# Refining a nanobody against flavodoxin

The starting design was a 119-residue nanobody set against an Actinomycetes flavodoxin.

Starting nanobody: EVQLLESGGGEVQPGGSLRLSCAASGFRFRHSANSWYRQAPGKQREWVSVILEGGDENYAESVKGRFTISRDNAKNTLYLQMSSLRAEDTAVYYCAKIYVTRSGLKEYWGQGTLVTVKP

Target flavodoxin: MSTPNTSGSSVLVAYYSAQGHTRMVAEAIAQALGADTFVLTPAEPYSEADLDYNDPGSRVSKEHDDPDSRNVKLVSTTPDGFADYRTVLIGYPVWWDEASWVLDDFVRQNDFSGKTVVPFCTSYSAPVGTSASRLAALATTGDWQPGTRLEAAAGTSAIGAWLRRIGVE

Predicted starting complex, target first:
């Protein structure tokens, strides 16, 4: 009879990474937890020019200025076996102090009932608090934990300490 | 093994039309996007169009209204109908299949077909 502590596959790390920073953290988390990953992938990919928030003509700047343009389609919104995950960590870059709207269709389209949801971001400067609330409101289900800002260069020790603090380990 | 083979490229006058095809061999994948990309000399590869598993289509702004993506699932073939072609559409055109899996992305690319729009 297997012991109850052999369930690495009950944890999912879903993330969008614009420039690789969120991916680095998400992969480290997944390795620490033995978690599955799910890369949230825009169907229309963002180029480097699209991500230039200092250019008012860039795609991301236009999307910021016109919320109706933020309906970003994903290659896939739902991993196989989503119902079986008990914990979902959601990683994202912060755009204008909000979670990247690339996440919106993932949280809107899936049922998080009975799941612990742990947001994390890799912002250089912005706090994560209000961005997690917006995602939770879109999802309408799930036990959403407070978000945490993590540095892309965080070592395994810092990630492990964070995971212990939030009770996911 | 998945293989993608583009065809239908060639030389065309401005305002002309071409139809590109991308024949896929191997097996079909769930949770995929079928896309066209292009790369002009000296430039980075850029996205042109996508058709999602559910049939939703999207286009780069530079080609909206001129290009139409489609697929024939029975033949496992992706198409790009190009019309009102301009000199700036000159590029090597690639098809791609992109999968999201439990352990990351898998990308399959064709070898490309050259489209030349004469100045």
């Amino acid at each position: 009879m297997s012991t109850p502590n052999t369930s690495g596959s009950s944890v999912l790390v879903a993330y969008y990474s614009a420039q690789g920073h969120t991916r680095m953290v998400a992969e480290a988390i997944a390795q620490a937890l033995g978690a599955d990953t799910f890369v949230l992938t825009p169907a229309e990919p963002y180029s480097e020019a699209d991500l230039d928030y200092n250019d008012p003509g860039s795609r991301v700047s236009k999307e910021h200025d016109d919320p109706d343009s933020r309906n970003v389609k994903l290659v896939s919104t739902t991993p196989d076996g989503f119902a079986d995950y008990r914990t979902v960590l959601i990683g994202y870059p912060v755009w204008w102090d909000e979670a990247s709207w690339v996440l919106d269709d993932f949280v809107r389209q899936n049922d998080f009932s009975g799941k612990t949801v742990v947001p994390f971001c890799t912002s250089y400067s912005a706090p994560v608090g209000t961005s997690a609330s917006r995602l939770a409101a879109l999802a309408t289900t799930g036990d959403w934990q407070p978000g945490t800002r993590l540095e892309a260069a965080a070592g395994t020790s810092a990630i492990g300490a964070w995971l212990r603090r939030i009770g996911v380990e | 093994e998945v293989q993608l083979l583009e065809s239908g490229g060639g030389e065309v006058q401005p305002g002309g039309s071409l139809r590109l095809s991308c024949a896929a061999s191997g097996f079909r994948f769930r949770h995929s996007a079928n896309s066209w990309y292009r790369q002009a000399p000296g430039k980075q590869r850029e996205w042109v169009s996508v058709i999602l598993e559910g049939g939703d289509e999207n286009y780069a702004e530079s080609v909206k209204g001129r290009f139409t993506i489609s697929r024939d699932n029975a033949k496992n073939t992706l198409y790009l109908q190009m019309s009102s072609l301009r000199a700036e559409d000159t590029a090597v055109y690639y098809c791609a299949k992109i999968y999201v899996t439990r352990s990351g992305l898998k990308e399959y690319w064709g070898q490309g077909t050259l489209v030349t729009v004469k100045p």

Numbering runs sequentially along each chain. In the binder's CDR1 loop, Arg30 and His31 made polar contacts with target Asp80. CDR2 rested on target Ala43, beside framework residues Tyr37 and Trp47, which met target Pro45. From CDR3, Val100 lay against target Phe38 and Val75, and Arg102 paired with target Asp36.

All structures and binding effects here were computed and would need experiments to confirm them. Each variant was compared with the baseline, the best design up to that point.

## 1. Positions 52 and 104

The first variant had isoleucine in place of Leu52, which rested on target Ala43, and arginine in place of Gly104, which grazed target Thr37 and Val39. It was predicted to bind far more weakly and had no reliable pose. Altered branching or added bulk may have spoiled the fit.

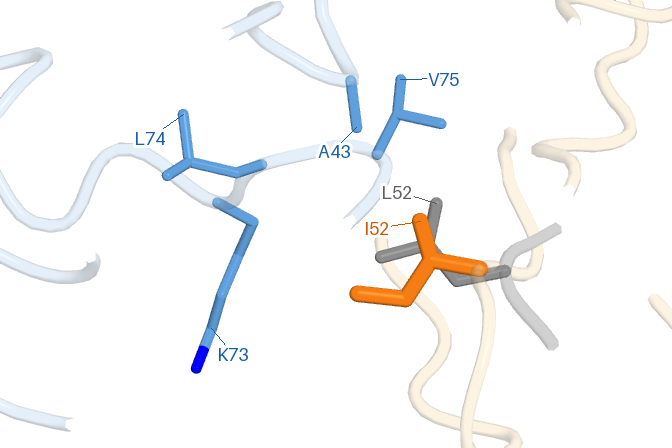
Isoleucine (orange) in place of Leu52 (gray), with target Ala43, Lys73, Leu74 and Val75 (blue). Throughout, dashed lines are the polar contacts of just the one model drawn; the text goes by what most predictions agree on, which may be fewer bonds.

## 2. Positions 33 and 52

Glycine went in place of Ala33, which touched target Val75, and serine in place of Leu52, the partner of target Ala43. The calculation strongly disfavored the pair and could not place the binder confidently. Both swaps removed nonpolar surface, plausibly loosening the packing.

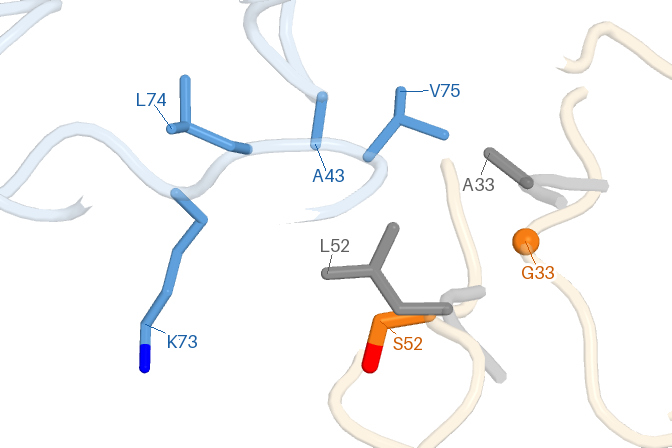
Serine 52 and glycine 33 overlaid on the earlier pose, with target Ala43, Lys73 and Val75.

## 3. Positions 58, 101 and 102

This variant carried valine in place of Asn58, aspartate in place of Thr101 and glycine in place of Arg102. The first two had only brushed the target, whereas the arginine engaged target Asp36, Thr37, Asp80 and Tyr85. Predicted binding fell sharply, leaving no dependable pose. Losing a positive side chain between two target acids was a likely contributor.

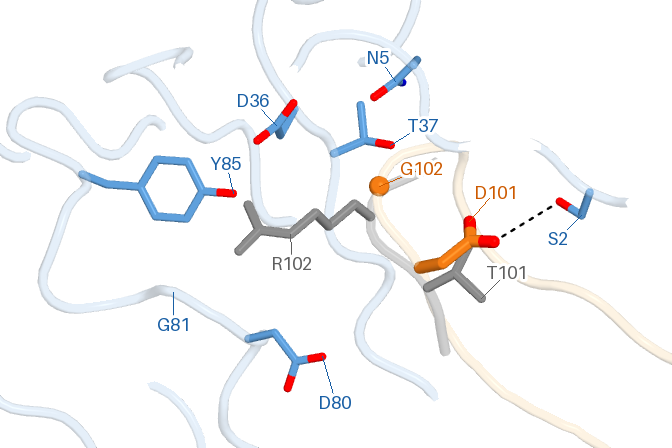
Glycine 102 and aspartate 101, with target Asp36, Thr37, Asp80 and Tyr85.

## 4. Positions 33 and 103

Isoleucine was put in place of Ala33, against target Val75, and threonine in place of Ser103, which skimmed target Thr37. The variant was heavily disfavored by the calculation, and its placement was uncertain. Isoleucine may have been too large for the space alanine occupied.

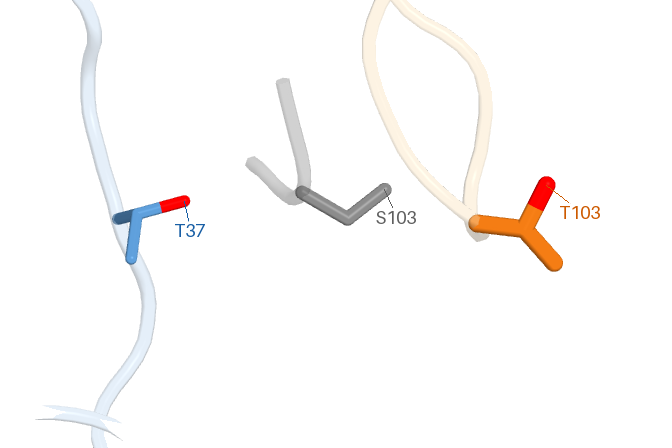
Threonine 103 overlaid on the earlier pose, with target Thr37.

## 5. Positions 105, 106 and 107

The swaps were arginine in place of Leu105, arginine in place of Lys106 and tyrosine in place of Glu107. Only the leucine had held a steady contact, with target Thr41. This variant was predicted to bind more tightly and became the baseline.

Arg105 lay along target Val39 and Thr41 and hydrogen-bonded to the latter. Tyr107 grazed that threonine, and Arg106 made no lasting contact. Arginine's long stem and polar tip probably suited this partly nonpolar, partly polar patch, although its effect was not isolated.

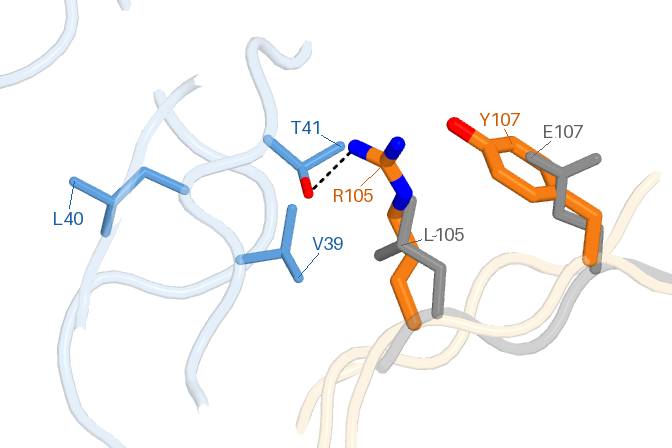
Arginine 105 and tyrosine 107, with target Val39, Leu40 and Thr41.

## 6. Positions 58 and 101

Leucine went in place of Asn58, now without a steady contact, and glutamate in place of Thr101, which brushed target Thr37 and Phe38. The calculation favored the variant, so both swaps were carried forward. Leu58 settled against target Ala43 while Glu101 stayed peripheral, suggesting a benefit from added nonpolar packing.

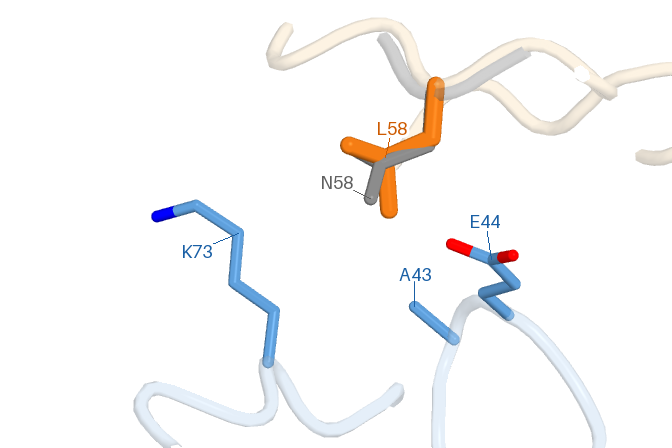
Leucine 58, with target Ala43, Glu44 and Lys73.

## 7. Positions 32, 56 and 100

Next came tyrosine in place of Ser32, glycine in place of Asp56 and tryptophan in place of Val100. The serine had grazed target Val75, the aspartate paired with target Lys73, and the valine covered target Phe38 and Val75. Much weaker binding was predicted, without a trustworthy pose. A lost salt bridge or aromatic crowding could have been responsible.

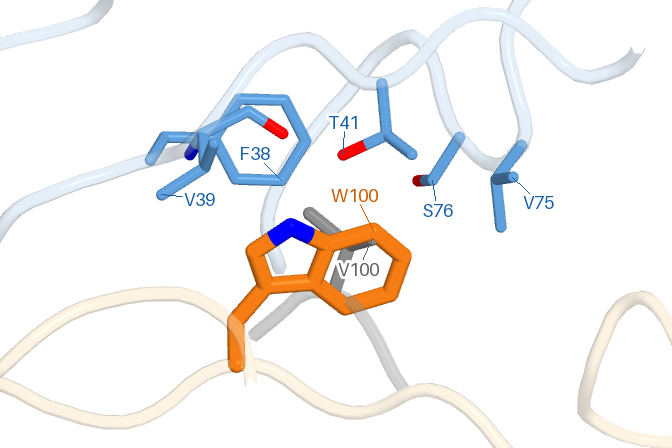
Tryptophan 100 overlaid on the earlier pose, with target Phe38, Val75 and Ser76.

## 8. Positions 33, 100 and 105

Valine in place of Ala33 and tyrosine in place of Val100 changed two partners of target Val75, while aspartate in place of Arg105 changed the partner of target Val39 and Thr41. The calculation strongly disfavored the combination. No convincing pose emerged, perhaps because two snug side chains grew while a long one shrank and reversed its charge.

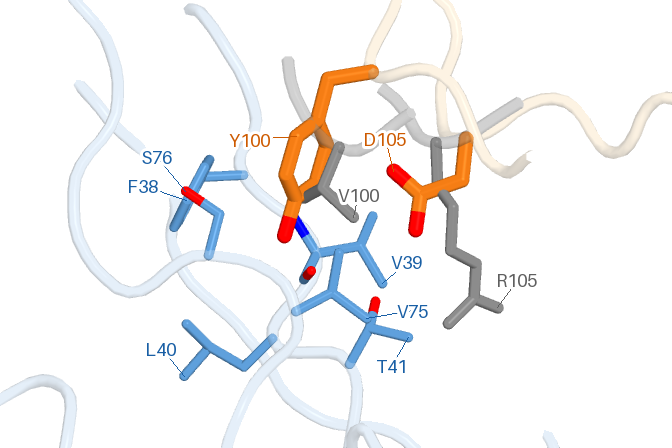
Tyrosine 100 and aspartate 105 overlaid on the earlier pose, with target Phe38, Val39, Thr41 and Val75.

## 9. Positions 29 and 34

Valine stood in place of Phe29 and leucine in place of Asn34, neither of which had steadily touched the target. Modelled binding was far weaker. The binder shifted, losing Arg30's salt bridge to target Asp80 and His31's hydrogen bonds to target Ser76 and Thr78, despite new CDR3 contacts. The original residues may have supported the shape of CDR1.

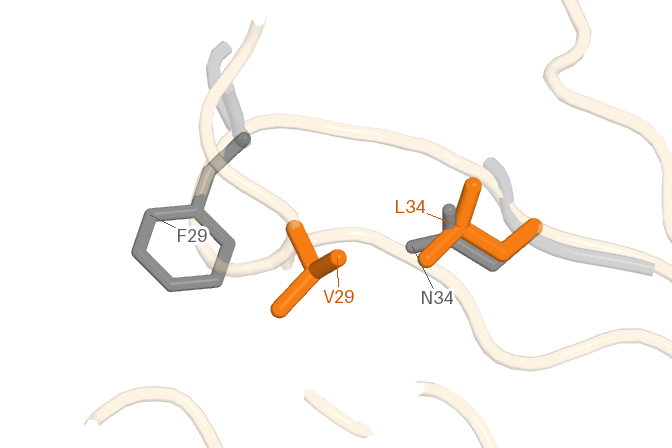
Valine 29 and leucine 34, with the old binder overlaid on the new pose.

## 10. Positions 104, 105 and 107

This variant had leucine in place of Gly104, lysine in place of Arg105 and phenylalanine in place of Tyr107. Only the arginine, on target Val39 and Thr41, had made more than glancing contact. Predicted binding was essentially unchanged, and the baseline stayed. Lys105 kept the packing without the hydrogen bond, hinting that length and positive charge mattered more than that bond.

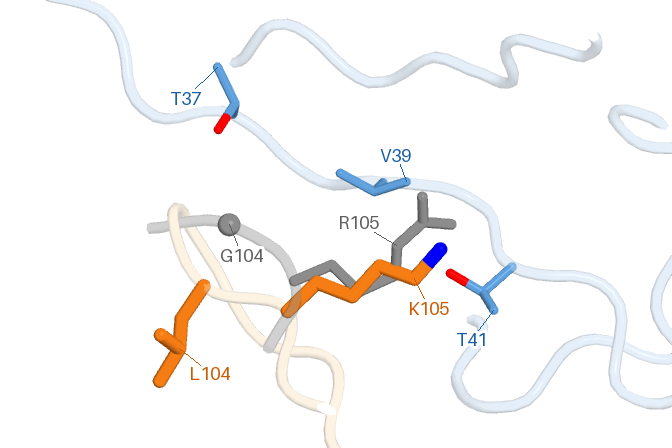
Lysine 105 and leucine 104, with target Thr37, Val39 and Thr41.

## 11. Positions 31 and 105

Threonine went in place of His31, which hydrogen-bonded to target Ser76, Thr78 and Asp80, and valine in place of Arg105, which spanned target Val39 and Thr41. The pair was strongly disfavored by the calculation. Thr31 had no stable contact, and Val105 reached only target Val39. Either loss could have contributed, and this variant could not separate them.

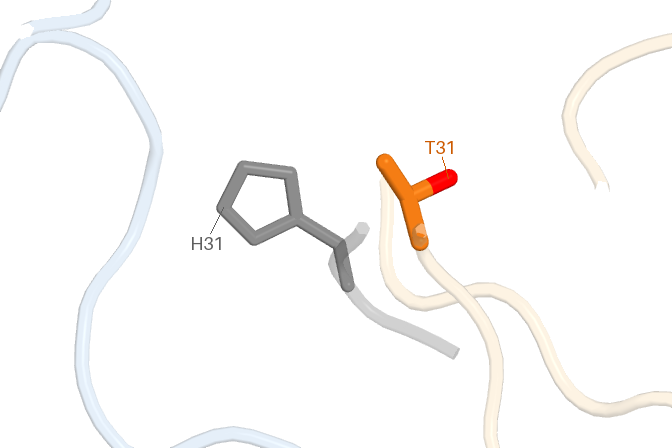
Threonine 31, with the old binder overlaid on the new pose.

## 12. Positions 31, 99 and 105

Arginine in place of His31 and leucine in place of Arg105 altered the same two contacts, alongside serine in place of Tyr99, which had no steady partner. The variant was predicted to bind much more weakly. Arg31 did not engage, Leu105 kept only target Thr41, and Arg30 lost its salt bridge, suggesting a broad loosening.

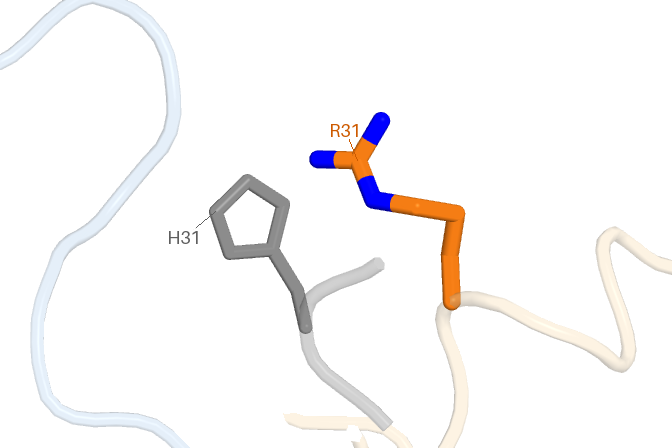
Arginine 31, with the old binder overlaid on the new pose.

## 13. Positions 101, 104 and 105

Prolines went in place of Glu101 and Gly104, both grazing target Thr37, and tyrosine in place of Arg105, on target Val39 and Thr41. The calculation disfavored this by a wide margin. Tyr105 retained only target Val39, and Val100 moved from target Phe38 to Thr41. Proline restricts the backbone and may have distorted CDR3.

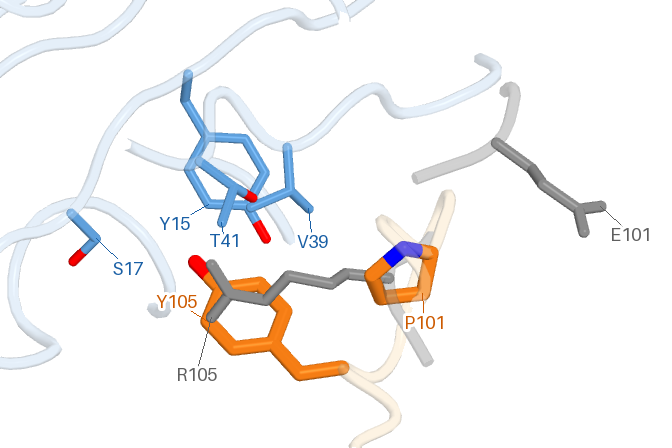
Tyrosine 105 and proline 101, with target Tyr15, Ser17, Val39 and Thr41.

## 14. Positions 32, 101 and 105

Tryptophan in place of Ser32 and isoleucine in place of Glu101 changed two light contacts, and asparagine went in place of Arg105, over target Val39 and Thr41. Computed binding dropped steeply. Asn105 still touched both residues and kept the hydrogen bond, but Arg30 and His31 lost polar contacts. The bulky tryptophan may have displaced its neighbors.

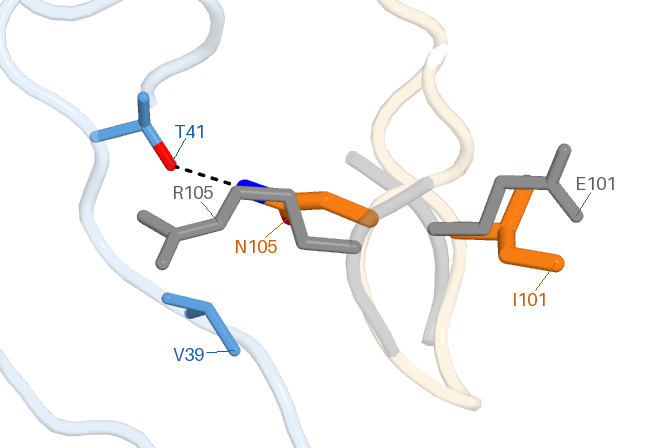
Asparagine 105 and isoleucine 101, with target Val39 and Thr41.

## 15. Positions 31, 52 and 105

The swaps were leucine in place of His31, aspartate in place of Leu52 and asparagine in place of Arg105. The old residues had met the target around Asp80, at Ala43 and Lys73, and at Val39 and Thr41, respectively. Far weaker binding was predicted, with no settled pose. Disturbing three patches together may have been too costly.

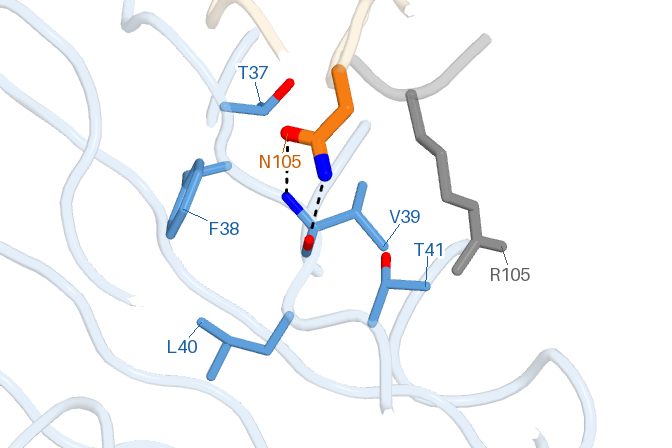
Asparagine 105, with target Thr37 through Thr41.

## 16. Positions 31, 54 and 104

Threonine went in place of His31, asparagine in place of Gly54 and glutamate in place of Gly104. The histidine had bonded to the target's Asp80 loop, Gly54 had no steady partner, and Gly104 skimmed target Thr37. The variant was predicted to bind more tightly and became the baseline.

None of the new residues made a lasting contact, but Val100 gained target Ser76, and Glu101 gained target Pro79 and a hydrogen bond to the Asp80 backbone. The benefit was probably indirect, and the contacts did not reveal which swap caused it. Because Thr31 was tolerated here, Val105 became the likelier culprit in variant 11.

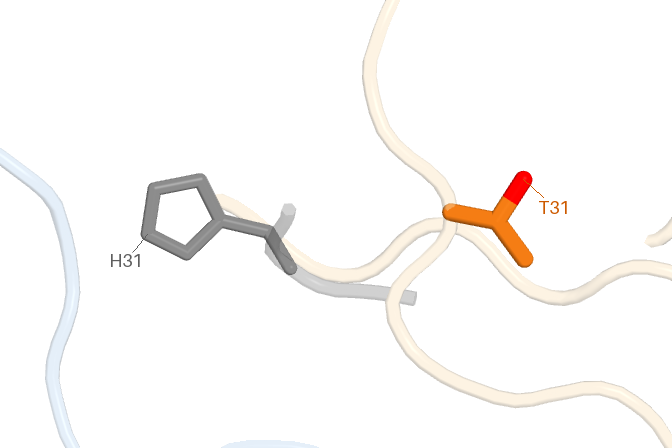
Threonine 31, with the old binder overlaid on the new pose.

## The resulting design

Variant 16, which also carried the swaps of variants 5 and 6, was the best overall. It had a confidently modelled interface and was predicted to bind far more tightly than the start.

Final nanobody: EVQLLESGGGEVQPGGSLRLSCAASGFRFRTSANSWYRQAPGKQREWVSVILENGDELYAESVKGRFTISRDNAKNTLYLQMSSLRAEDTAVYYCAKIYVERSERRYYWGQGTLVTVKP

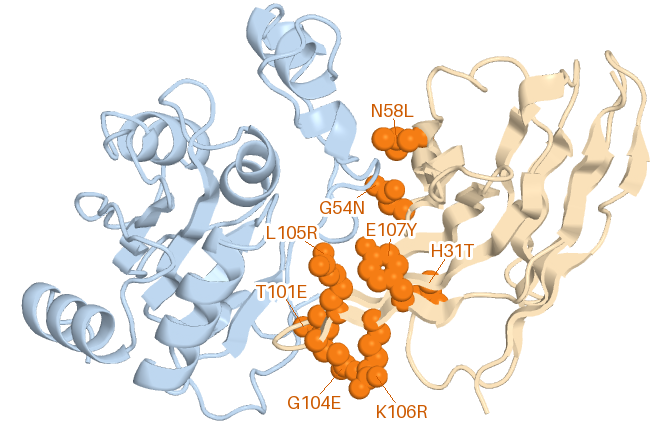
The final complex, with the target pale blue, the binder pale orange and side chains that differ from the start as orange spheres.

## What the predictions favored

The predictions favored compact nonpolar side chains on target Phe38 and Val75, supplied by Val100 and Ala33. Aliphatic Val50 and Leu52 covered target Ala43, and aromatic Tyr37 and Trp47, never varied, met target Pro45.

Charged binder residues surrounded this packing. Arg30 paired with target Asp80, Asp56 paired with target Lys73, and Arg102 reached between target Asp36 and the Asp80 backbone. Binder position 105 fared best with a long, positive side chain across target Val39 and Thr41. His31, despite its hydrogen bonds, proved replaceable in one setting.

The calculation disfavored variants that resized Ala33, enlarged Val100, replaced Leu52, removed Arg102 or shortened Arg105. The same held for aromatic bulk at binder position 32, paired prolines in CDR3 and the joint replacement of Phe29 and Asn34. Since every variant combined swaps, each of these cautions remained an inference.